# Fitting a nanobody to a sigma-70 region 4 domain

Oily and charged side chains lie close together on this largely helical site. A binder has to shield the oily ones from water without leaving a charge buried and unpaired. The target is an RNA polymerase sigma-70 region 4 domain-containing protein from Eubacterium, and the binder is a 115-residue nanobody. All structures and changes in binding described here are computed, and none has been checked by experiment.

Target sequence: MDTKKMFEEYWNNKAKIVLCENLIENRKMDMLPSMTQTLSHAPKGKGNESGVERSVIDRMEDDLIISYTNTMEKAKASITAVDKLLKVLNPKARGIVEERYIEKGTVEEIAEKFDLSVSTVNRTIKNTFETLDRISQYIV

Starting nanobody: QVQLQESGGGLVQAGGSLRLSCAASGSVSRGSLTTWYRQAPGKQREWVATMYAPGGIIYASSVEGRFTLSRDNAKNTVYLQMNSLKPEDTAVYYCNLLKHSGSYWGQGTQVTVSS

The two are predicted to dock like this:
Amino acid sequence: MDTKKMFEEYWNNKAKIVLCENLIENRKMDMLPSMTQTLSHAPKGKGNESGVERSVIDRMEDDLIISYTNTMEKAKASITAVDKLLKVLNPKARGIVEERYIEKGTVEEIAEKFDLSVSTVNRTIKNTFETLDRISQYIV
Amino acid sequence: QVQLQESGGGLVQAGGSLRLSCAASGSVSRGSLTTWYRQAPGKQREWVATMYAPGGIIYASSVEGRFTLSRDNAKNTVYLQMNSLKPEDTAVYYCNLLKHSGSYWGQGTQVTVSS
């Protein structure tokens, strides 16, 4: 598993959730007047009205809403995995990785905050993701 | 811990412009997601725009081309520049800041666009 990539995508995945939620809501609002008008003007069939109505409703399943929902659920799963991986780190490594990838601080800002050299910060990040890549199958 | 204050609303004629501000008490860090919503009386809250990274901005189709998000990190402030305003833009505008530590909302600022 490429755990560094998962952390790099954290905010992109948060944005996907917001976008997908709003696209689903907008799509539902766009469909409501058309569905209401279609149902109110649909010709009545003889003898098999409930079966026809059920068949029409079943066939009007919306592909865009399904696609947005799938995208959103994958983004949520990725975010959850990042949160789980953070929890297994020792406090120093967790703090450094959170500042780098969640708070998007520069390595220089992190070095100052933690009273470390830039070299030590970079080495800590590298070692942390090497460890997470090895153990992620047991956590996620 | 983070408090948001929206400002810059007011009454403006159709075709006019306003700039809304969302000022944070803490850092508006690069690791956050800022979203503007709006809500007219009796309607559902509507998404307007989201900024998730420098150059990572998404607008609702109803405002694209007319509204622009920007950020001033030194002032901990996100701006919504609203041009070519229409009566349909009349609403209370809310900013939301999503950080890893939590989600924060401002109190809202009224925008009224008269014809």
């Amino acid at each position: 598993m490429d755990t560094k990539k998962m952390f790099e995508e954290y905010w992109n995945n948060k944005a996907k959730i917001v976008l997908c939620e709003n696209l689903i809501e907008n799509r539902k609002m766009d469909m409501l007047p058309s569905m209401t008008q279609t149902l109110s003007h649909a010709p009545k069939g003889k003898g098999n009205e409930s079966g026809v109505e059920r068949s029409v409703i079943d066939r009007m399943e919306d592909d865009l809403i399904i696609s947005y929902t799938n995208t959103m659920e994958k983004a949520k799963a990725s975010i959850t995995a990042v949160d789980k991986l953070l929890k297994v780190l020792n406090p120093k490594a967790r703090g450094i990785v959170e500042e780098r990838y969640i708070e998007k601080g520069t390595v220089e800002e992190i070095a100052e905050k933690f009273d470390l050299s830039v070299s030590t910060v970079n080495r800590t990040i590298k070692n942390t993701f090497e460890t997470l890549d090895r153990i992620s199958q047991y956590i996620v | 811990q983070v408090q948001l204050q929206e400002s810059g609303g007011g009454l403006v004629q159709a075709g006019g412009s306003l700039r809304l501000s969302c000022a944070a008490s803490g850092s508006v860090s690069r690791g956050s997601l800022t979203t503007w919503y709006r809500q007219a009386p009796g309607k559902q809250r509507e998404w307007v725009a989201t900024m998730y990274a420098p150059g990572g901005i998404i607008y609702a189709s109803s405002v694209e081309g007319r509204f622009t998000l920007s950020r001033d990190n030194a002032k901990n402030t996100v701006y919504l520049q609203m041009n070519s305003l229409k009566p349909e833009d009349t609403a209370v505008y809310y900013c939301n800041l999503l950080k890893h530590s939590g989600s924060y909302w401002g109190q809202g600022t009224q925008v009224t666009v008269s014809s």

Residues are numbered sequentially along each chain, without an antibody numbering scheme. Every mutation is made in the nanobody, in one of its binding loops (CDR1, CDR2 or CDR3). Each design is built on the current lead, initially the starting nanobody, and compared with it.

## Arg30→Phe / Lys99→Arg

In CDR1, Arg30 rests against the target's Lys104 and forms a salt bridge with its Glu109. Lys99, in CDR3, grazes the target's Trp11 and Glu103. True or false: this design would outperform the current lead?

False: it is predicted to bind more weakly. Phe30 finds no lasting contact, and Arg99 only brushes Trp11. The likely cost is an ion pair given up with nothing in return.

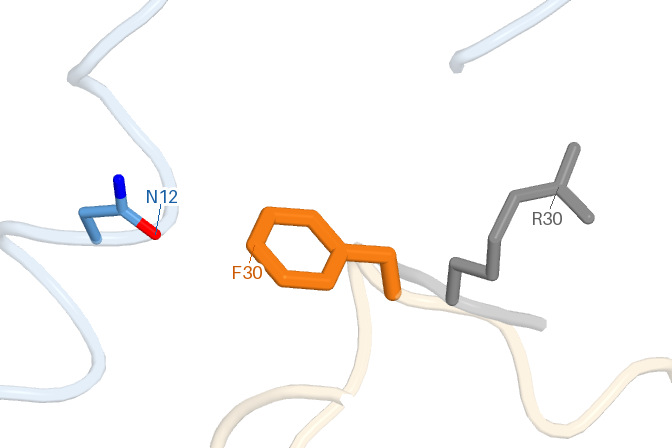
Arg30→Phe with the target's Asn12, the earlier binder laid onto the new pose; old side chains are gray, new ones orange and target residues blue. These views use one predicted model apiece and draw its polar contacts as dashes; the text follows the consensus of the predictions, so the two can differ.

## Gly31→Phe / His100→Glu

Gly31, in CDR1, lies lightly against the target's Trp11, Ile102, Glu103 and Lys104. His100, in CDR3, presses on the target's Tyr10 and Ile102. Could these mutations boost affinity?

No, they likely reduce it sharply. Phe31 only skims Trp11 and Lys104, while Glu100 meets Trp11 and Ile102 but no longer packs on Tyr10. Placing a carboxylate among oily side chains is a plausible penalty, though the phenylalanine may share the blame.

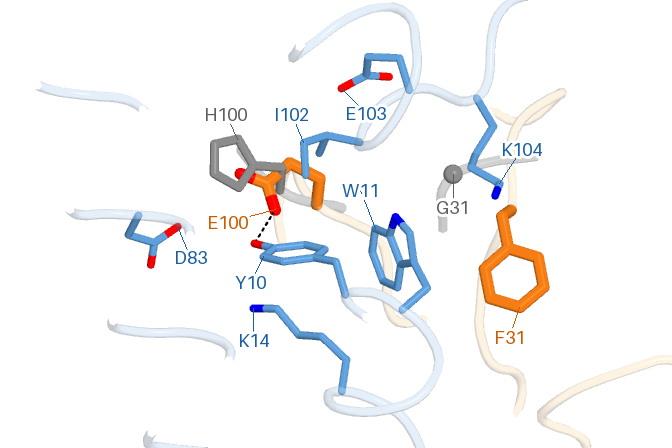
Gly31→Phe and His100→Glu with target residues including Tyr10, Trp11, Ile102 and Lys104.

## Gly31→Tyr / Leu98→Trp

Gly31 and CDR3's Leu98 both graze the target's Trp11, and Leu98 also reaches its Lys14. If this design were built, would it beat the current lead?

Probably not; it is predicted to fall far short. No reliable bound arrangement emerges, so the new contacts are unknown. Two large rings may be more than the space around Trp11 can hold.

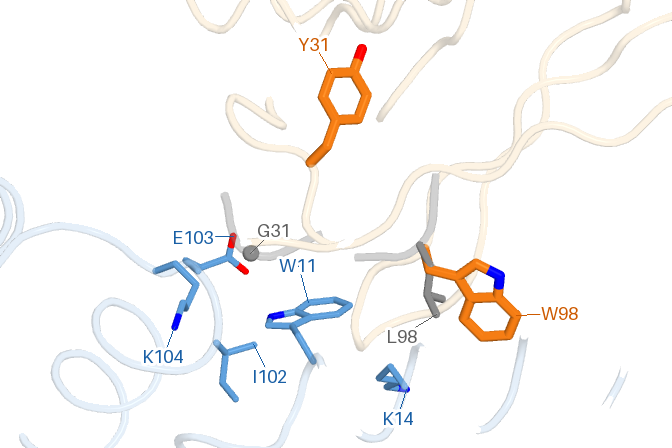
Gly31→Tyr and Leu98→Trp laid onto the earlier design's pose, with the target's Trp11, Lys14 and Ile102 to Lys104.

## Arg30→Phe / Gly31→Trp

Both mutations fall in CDR1, where Arg30 pairs with the target's Glu109 and Gly31 sits loosely by its Ile102 to Lys104 stretch. How does binding shift, if at all?

It shifts downward in the prediction. Trp31 does lie against the target's Glu103 and Lys104, and the binder's Thr50 and Tyr52 gain contact with the target's Leu19. Phe30 again holds nothing steadily, and the added packing apparently fails to compensate.

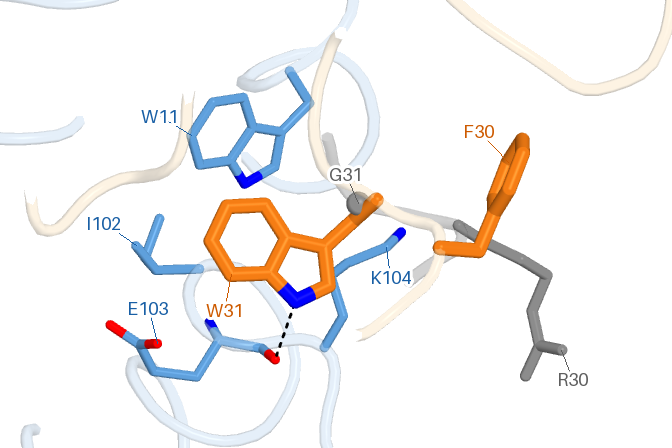
Arg30→Phe and Gly31→Trp with the target's Trp11, Glu103 and Lys104, the earlier binder laid onto the new pose.

## Ser32→Arg / Leu33→Ile

Further along CDR1, Ser32 just reaches the target's Trp11, while Leu33 covers its Trp11, Lys14, Ala15 and Val18. What is the expected outcome against the current lead?

Binding is likely improved, and this design becomes the current lead. Arg32 stays at the margin, and Ile33 packs on the same patch apart from Val18. Nearby, the binder's Ser29 and the backbone of Arg30 engage the target's Glu103, and Thr50 meets the target's Leu19. The gain may come from a better-seated loop, with neither mutation separately creditable.

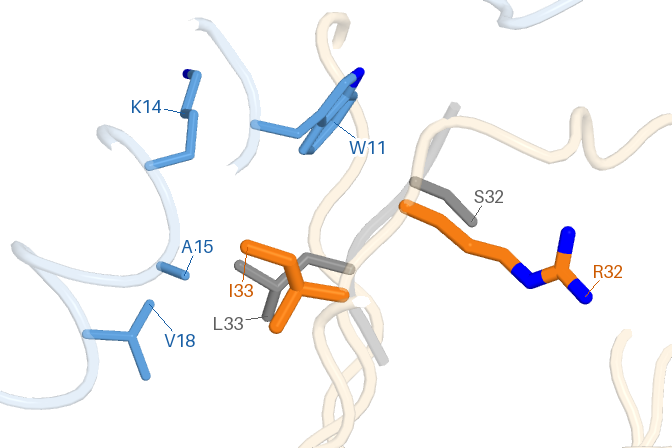
Ser32→Arg and Leu33→Ile with the target's Trp11, Lys14, Ala15 and Val18.

## Arg30→Trp / Leu98→Tyr

Arg30 now hydrogen-bonds to the target's backbone at Glu103 and Lys104, besides pairing with Glu109. Leu98 brushes the target's Trp11, Lys14 and Val18. True or false: this design would bind better than the current lead?

False: predicted binding is much weaker, and the model settles on no trustworthy pose. Tryptophan cannot form the salt bridge and tyrosine may crowd the helix, but both explanations are conjecture.

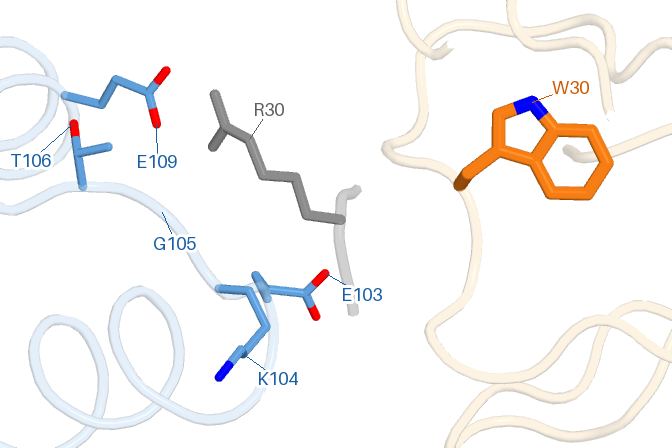
Arg30→Trp laid onto the earlier design's pose, with the target's Glu103, Lys104 and Glu109.

## Arg30→Gly / Gly31→Asn

Arg30 and Gly31 both make backbone hydrogen bonds with the target's Glu103, and Arg30 also holds its Glu109. Could this pair raise affinity?

No, binding likely stays level, and the current lead is kept. Gly30 makes little contact, and the binder's Ser29 lets go of Glu103. However, Asn31 packs on the target's Trp11 and hydrogen-bonds to its Ile102 backbone, while the binder's Trp47, Ile58 and Ser61 gain contacts at the target's Leu23 and Asn26. The salt bridge seems dispensable when other contacts make up for it.

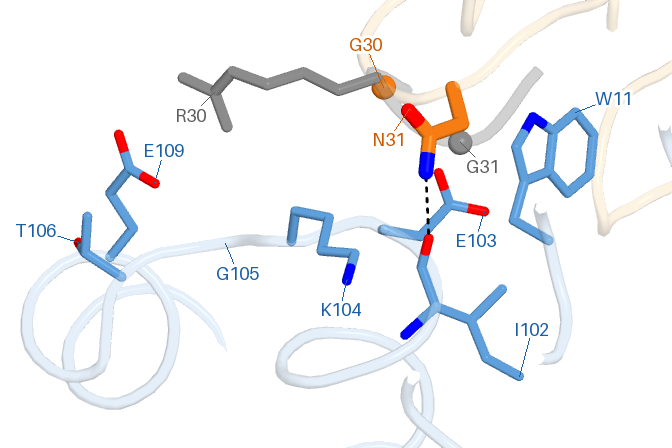
Arg30→Gly and Gly31→Asn with target residues including Trp11, Ile102, Glu103 and Glu109.

## Lys99→Gln / His100→Tyr

In CDR3, Lys99 skims the target's Trp11, and His100 hydrogen-bonds to its Tyr10 and leans on its Ile102. Would this design, once built, beat the current lead?

Most likely, yes, and it takes over as the lead. Tyr100 packs on both Tyr10 and Ile102, although the binder's Arg30 loses its hydrogen bonds to the target's backbone. Gln99 remains peripheral. A larger neutral ring plausibly suits this oily spot, but removing the lysine's charge could also help.

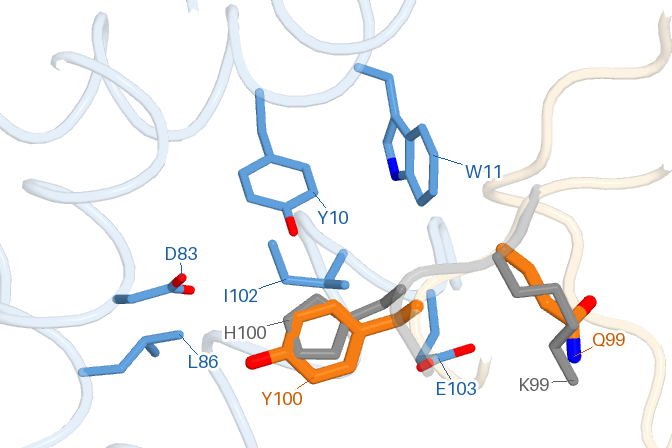
Lys99→Gln and His100→Tyr with target residues including Tyr10, Trp11 and Ile102.

## Tyr52→Ala / Ile58→Tyr

In CDR2, Tyr52 rests on the target's Ala15 and Ile58 on its Leu19. Which way, if any, does binding move?

It moves upward in the prediction, and both mutations are carried forward. Ala52 hardly reaches Ala15, while Tyr58 takes over the contact with Leu19. Less bulk at one position and a broad ring at the other may fit the helix better, though the contacts alone do not explain the gain.

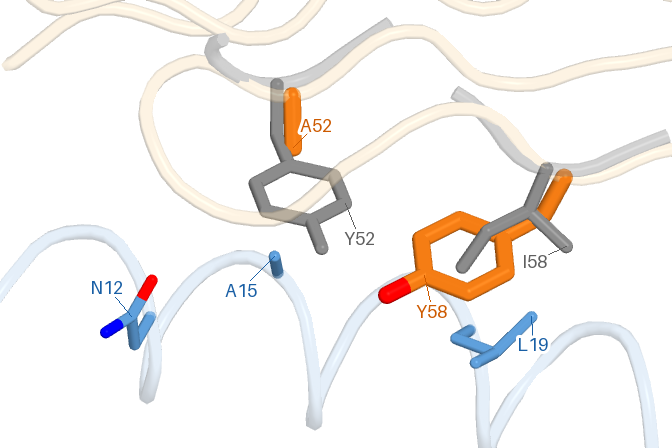
Tyr52→Ala and Ile58→Tyr with the target's Asn12, Ala15 and Leu19.

## Ile57→Thr / Ser101→Arg

Neither Ile57 in CDR2 nor Ser101 in CDR3 touches the target consistently. How is this design expected to compare with the current lead?

It is likely comparable, so neither mutation is kept. Thr57 stays out of contact, while Arg101 forms salt bridges with the target's Glu98 and Glu103. Such pairs may repay little more than the cost of pulling their charges away from water.

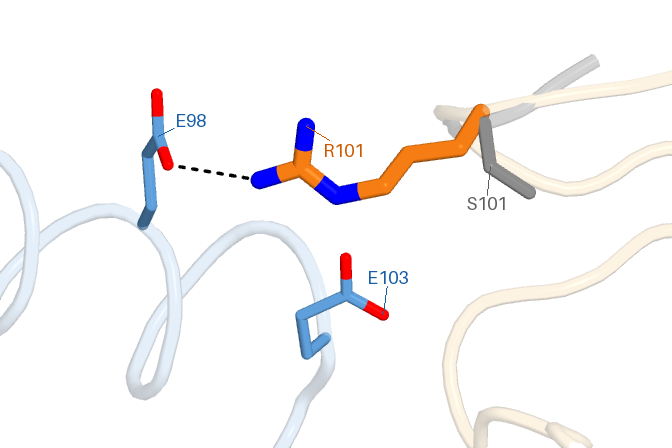
Ser101→Arg with the target's Glu98 and Glu103.

## Gly31→Pro / Pro54→Asp

Gly31 sits loosely by the target's Trp11 and Ile102 to Lys104, and CDR2's Pro54 packs on that same tryptophan. True or false: this design would outperform the current lead?

True, by prediction, and it becomes the current lead. Pro31 nestles against Trp11, Glu103 and Lys104, while Asp54 only grazes the target's Asn12. The binder's Trp47 shifts from the target's Leu19 to Leu23, Thr50 meets Leu19, and Glu46 reaches the target's Met29. Proline may fill the gap and stiffen CDR1 without the bulk of an aromatic ring, although its effect is not isolated.

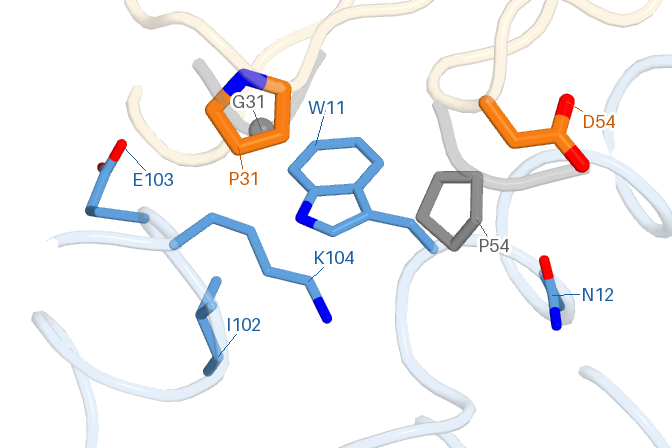
Gly31→Pro and Pro54→Asp with target residues including Trp11, Asn12, Glu103 and Lys104.

## Ala52→Val / Gln99→Trp

Ala52 makes slight contact with the target's Ala15, as Gln99 does with its Trp11. Could these larger side chains strengthen binding?

No, they likely weaken it greatly. Val52 packs on Ala15, but Trp99 remains marginal. The binder's Arg32 and Tyr100 gain contact with Trp11, while Pro31 loses its packing on Trp11 and Glu103, and Ser29 its hydrogen bond to Glu103. The added bulk may unseat CDR1.

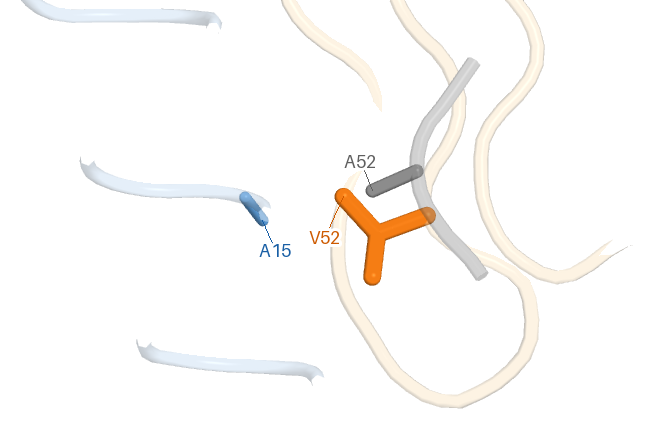
Ala52→Val with the target's Ala15.

## Thr50→Ile / Leu98→Trp

Thr50, in CDR2, lies against the target's Leu19, and Leu98 lightly touches its Trp11, Lys14 and Val18. Built this way, would the nanobody beat the current lead?

Probably not; it is expected to trail far behind. Ile50 covers Val18 and Leu19, and Trp98 presses on Lys14 and Val18, but the binder's Arg30 loses its salt bridge to the target's Glu109. More contact need not mean better fit, and these side chains may wedge the partners out of alignment.

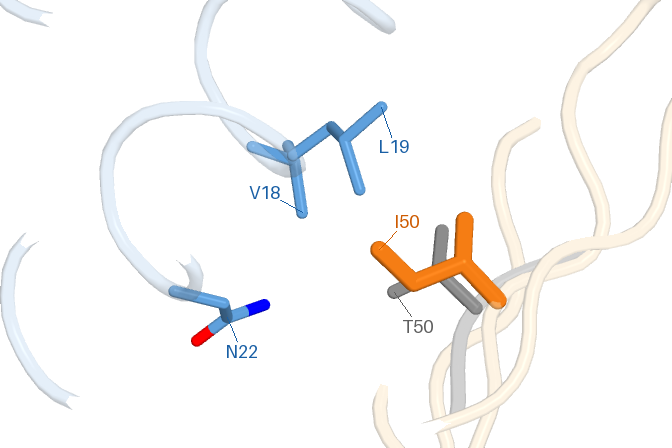
Thr50→Ile with the target's Val18, Leu19 and Asn22.

## Ser29→Asp / Leu98→Ser

Ser29, in CDR1, hydrogen-bonds to the target's Glu103, while Leu98 sits beside its Trp11, Lys14 and Val18. Does binding shift, and in which direction?

Predicted binding drops steeply. Asp29 puts a negative charge next to Glu103, Ser98 only brushes Trp11, and the binder's Tyr100 stops packing on the target's Glu98. Charge repulsion and a gap left by the leucine could both contribute.

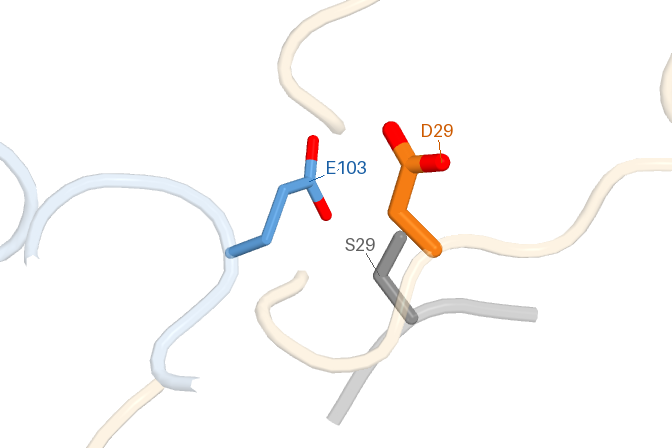
Ser29→Asp with the target's Glu103.

## Ile33→Gln / Leu98→Ile

Ile33 now covers the target's Trp11, Lys14, Ala15 and Val18, and Leu98 borders the same patch. What outcome is expected relative to the current lead?

Binding is likely badly impaired. Gln33 packs only on Ala15, and Ile98 skims Trp11 and Val18. In the binder's framework, Tyr37 releases the target's Asn22 and Glu46 its Met29. A polar amide is probably a poor cover for this oily patch, and isoleucine's different branching may add to the loss.

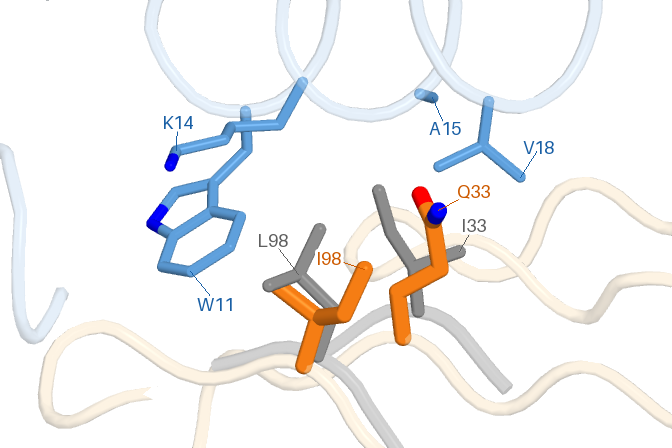
Ile33→Gln and Leu98→Ile with the target's Trp11, Lys14, Ala15 and Val18.

## Ile33→Val / Asp54→Ile

Ile33 spans the target's helix from Trp11 to Val18, whereas Asp54 just reaches its Asn12. True or false: this design would bind more tightly than the current lead?

False: it is predicted to underperform. Val33 keeps Trp11, Ala15 and Val18 but misses Lys14, and the binder's Thr50 slips off the target's Leu19. Ile54 only brushes Asn12. Valine may be a carbon too short, and isoleucine at 54 finds little to bury itself against.

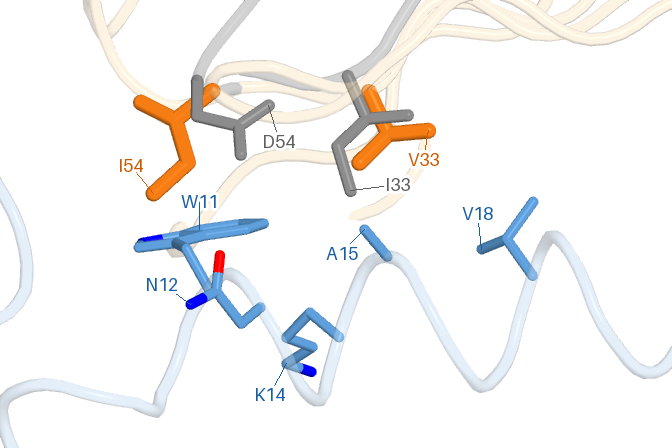
Ile33→Val and Asp54→Ile with target residues including Trp11, Asn12, Lys14 and Val18.

## What this target wants from a binder

The best design overall carries Gly31→Pro / Ser32→Arg / Leu33→Ile / Tyr52→Ala / Pro54→Asp / Ile58→Tyr / Lys99→Gln / His100→Tyr. It is predicted to bind far better than the starting nanobody, with a confidently modelled interface.

Final nanobody: QVQLQESGGGLVQAGGSLRLSCAASGSVSRPRITTWYRQAPGKQREWVATMAADGGIYYASSVEGRFTLSRDNAKNTVYLQMNSLKPEDTAVYYCNLLQYSGSYWGQGTQVTVSS

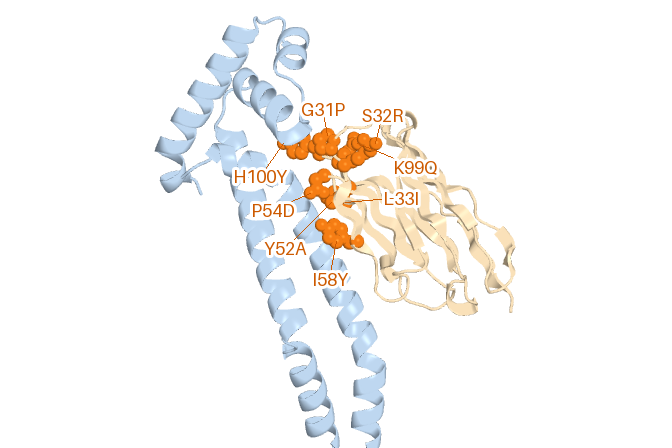
The whole final complex, with the target pale blue, the binder pale orange and side chains that differ from the start as orange spheres.

The predictions favor close-fitting nonpolar cover along the target's helix. In the binder, that means isoleucine at 33 over Trp11, Lys14, Ala15 and Val18, with compact Pro31 and Ala53 also meeting Trp11. Thr50 and Tyr58 cover the target's Leu19, with a small residue favored at 52. Further along, the framework's Tyr37, Trp47 and Glu46 hold the target's Asn22, Leu23 and Met29.

At binder position 100, the predictions favor a neutral aromatic: tyrosine packs on the target's Tyr10 and Ile102 and hydrogen-bonds to its Glu98. The target's acidic edge suits a hydrogen-bond donor at binder position 29, facing Glu103, and arginine at 30, facing Glu109, although that salt bridge can be traded for other contacts.

The predictions disfavor acids at binder positions 29 and 100, aromatic rings at 30 and 31, and shorter or polar residues at 33. They also favor leaving the binder's Leu98 alone, since every design replacing it fares far worse despite its light contacts. Because all mutations come in pairs, these preferences remain inferences rather than isolated effects.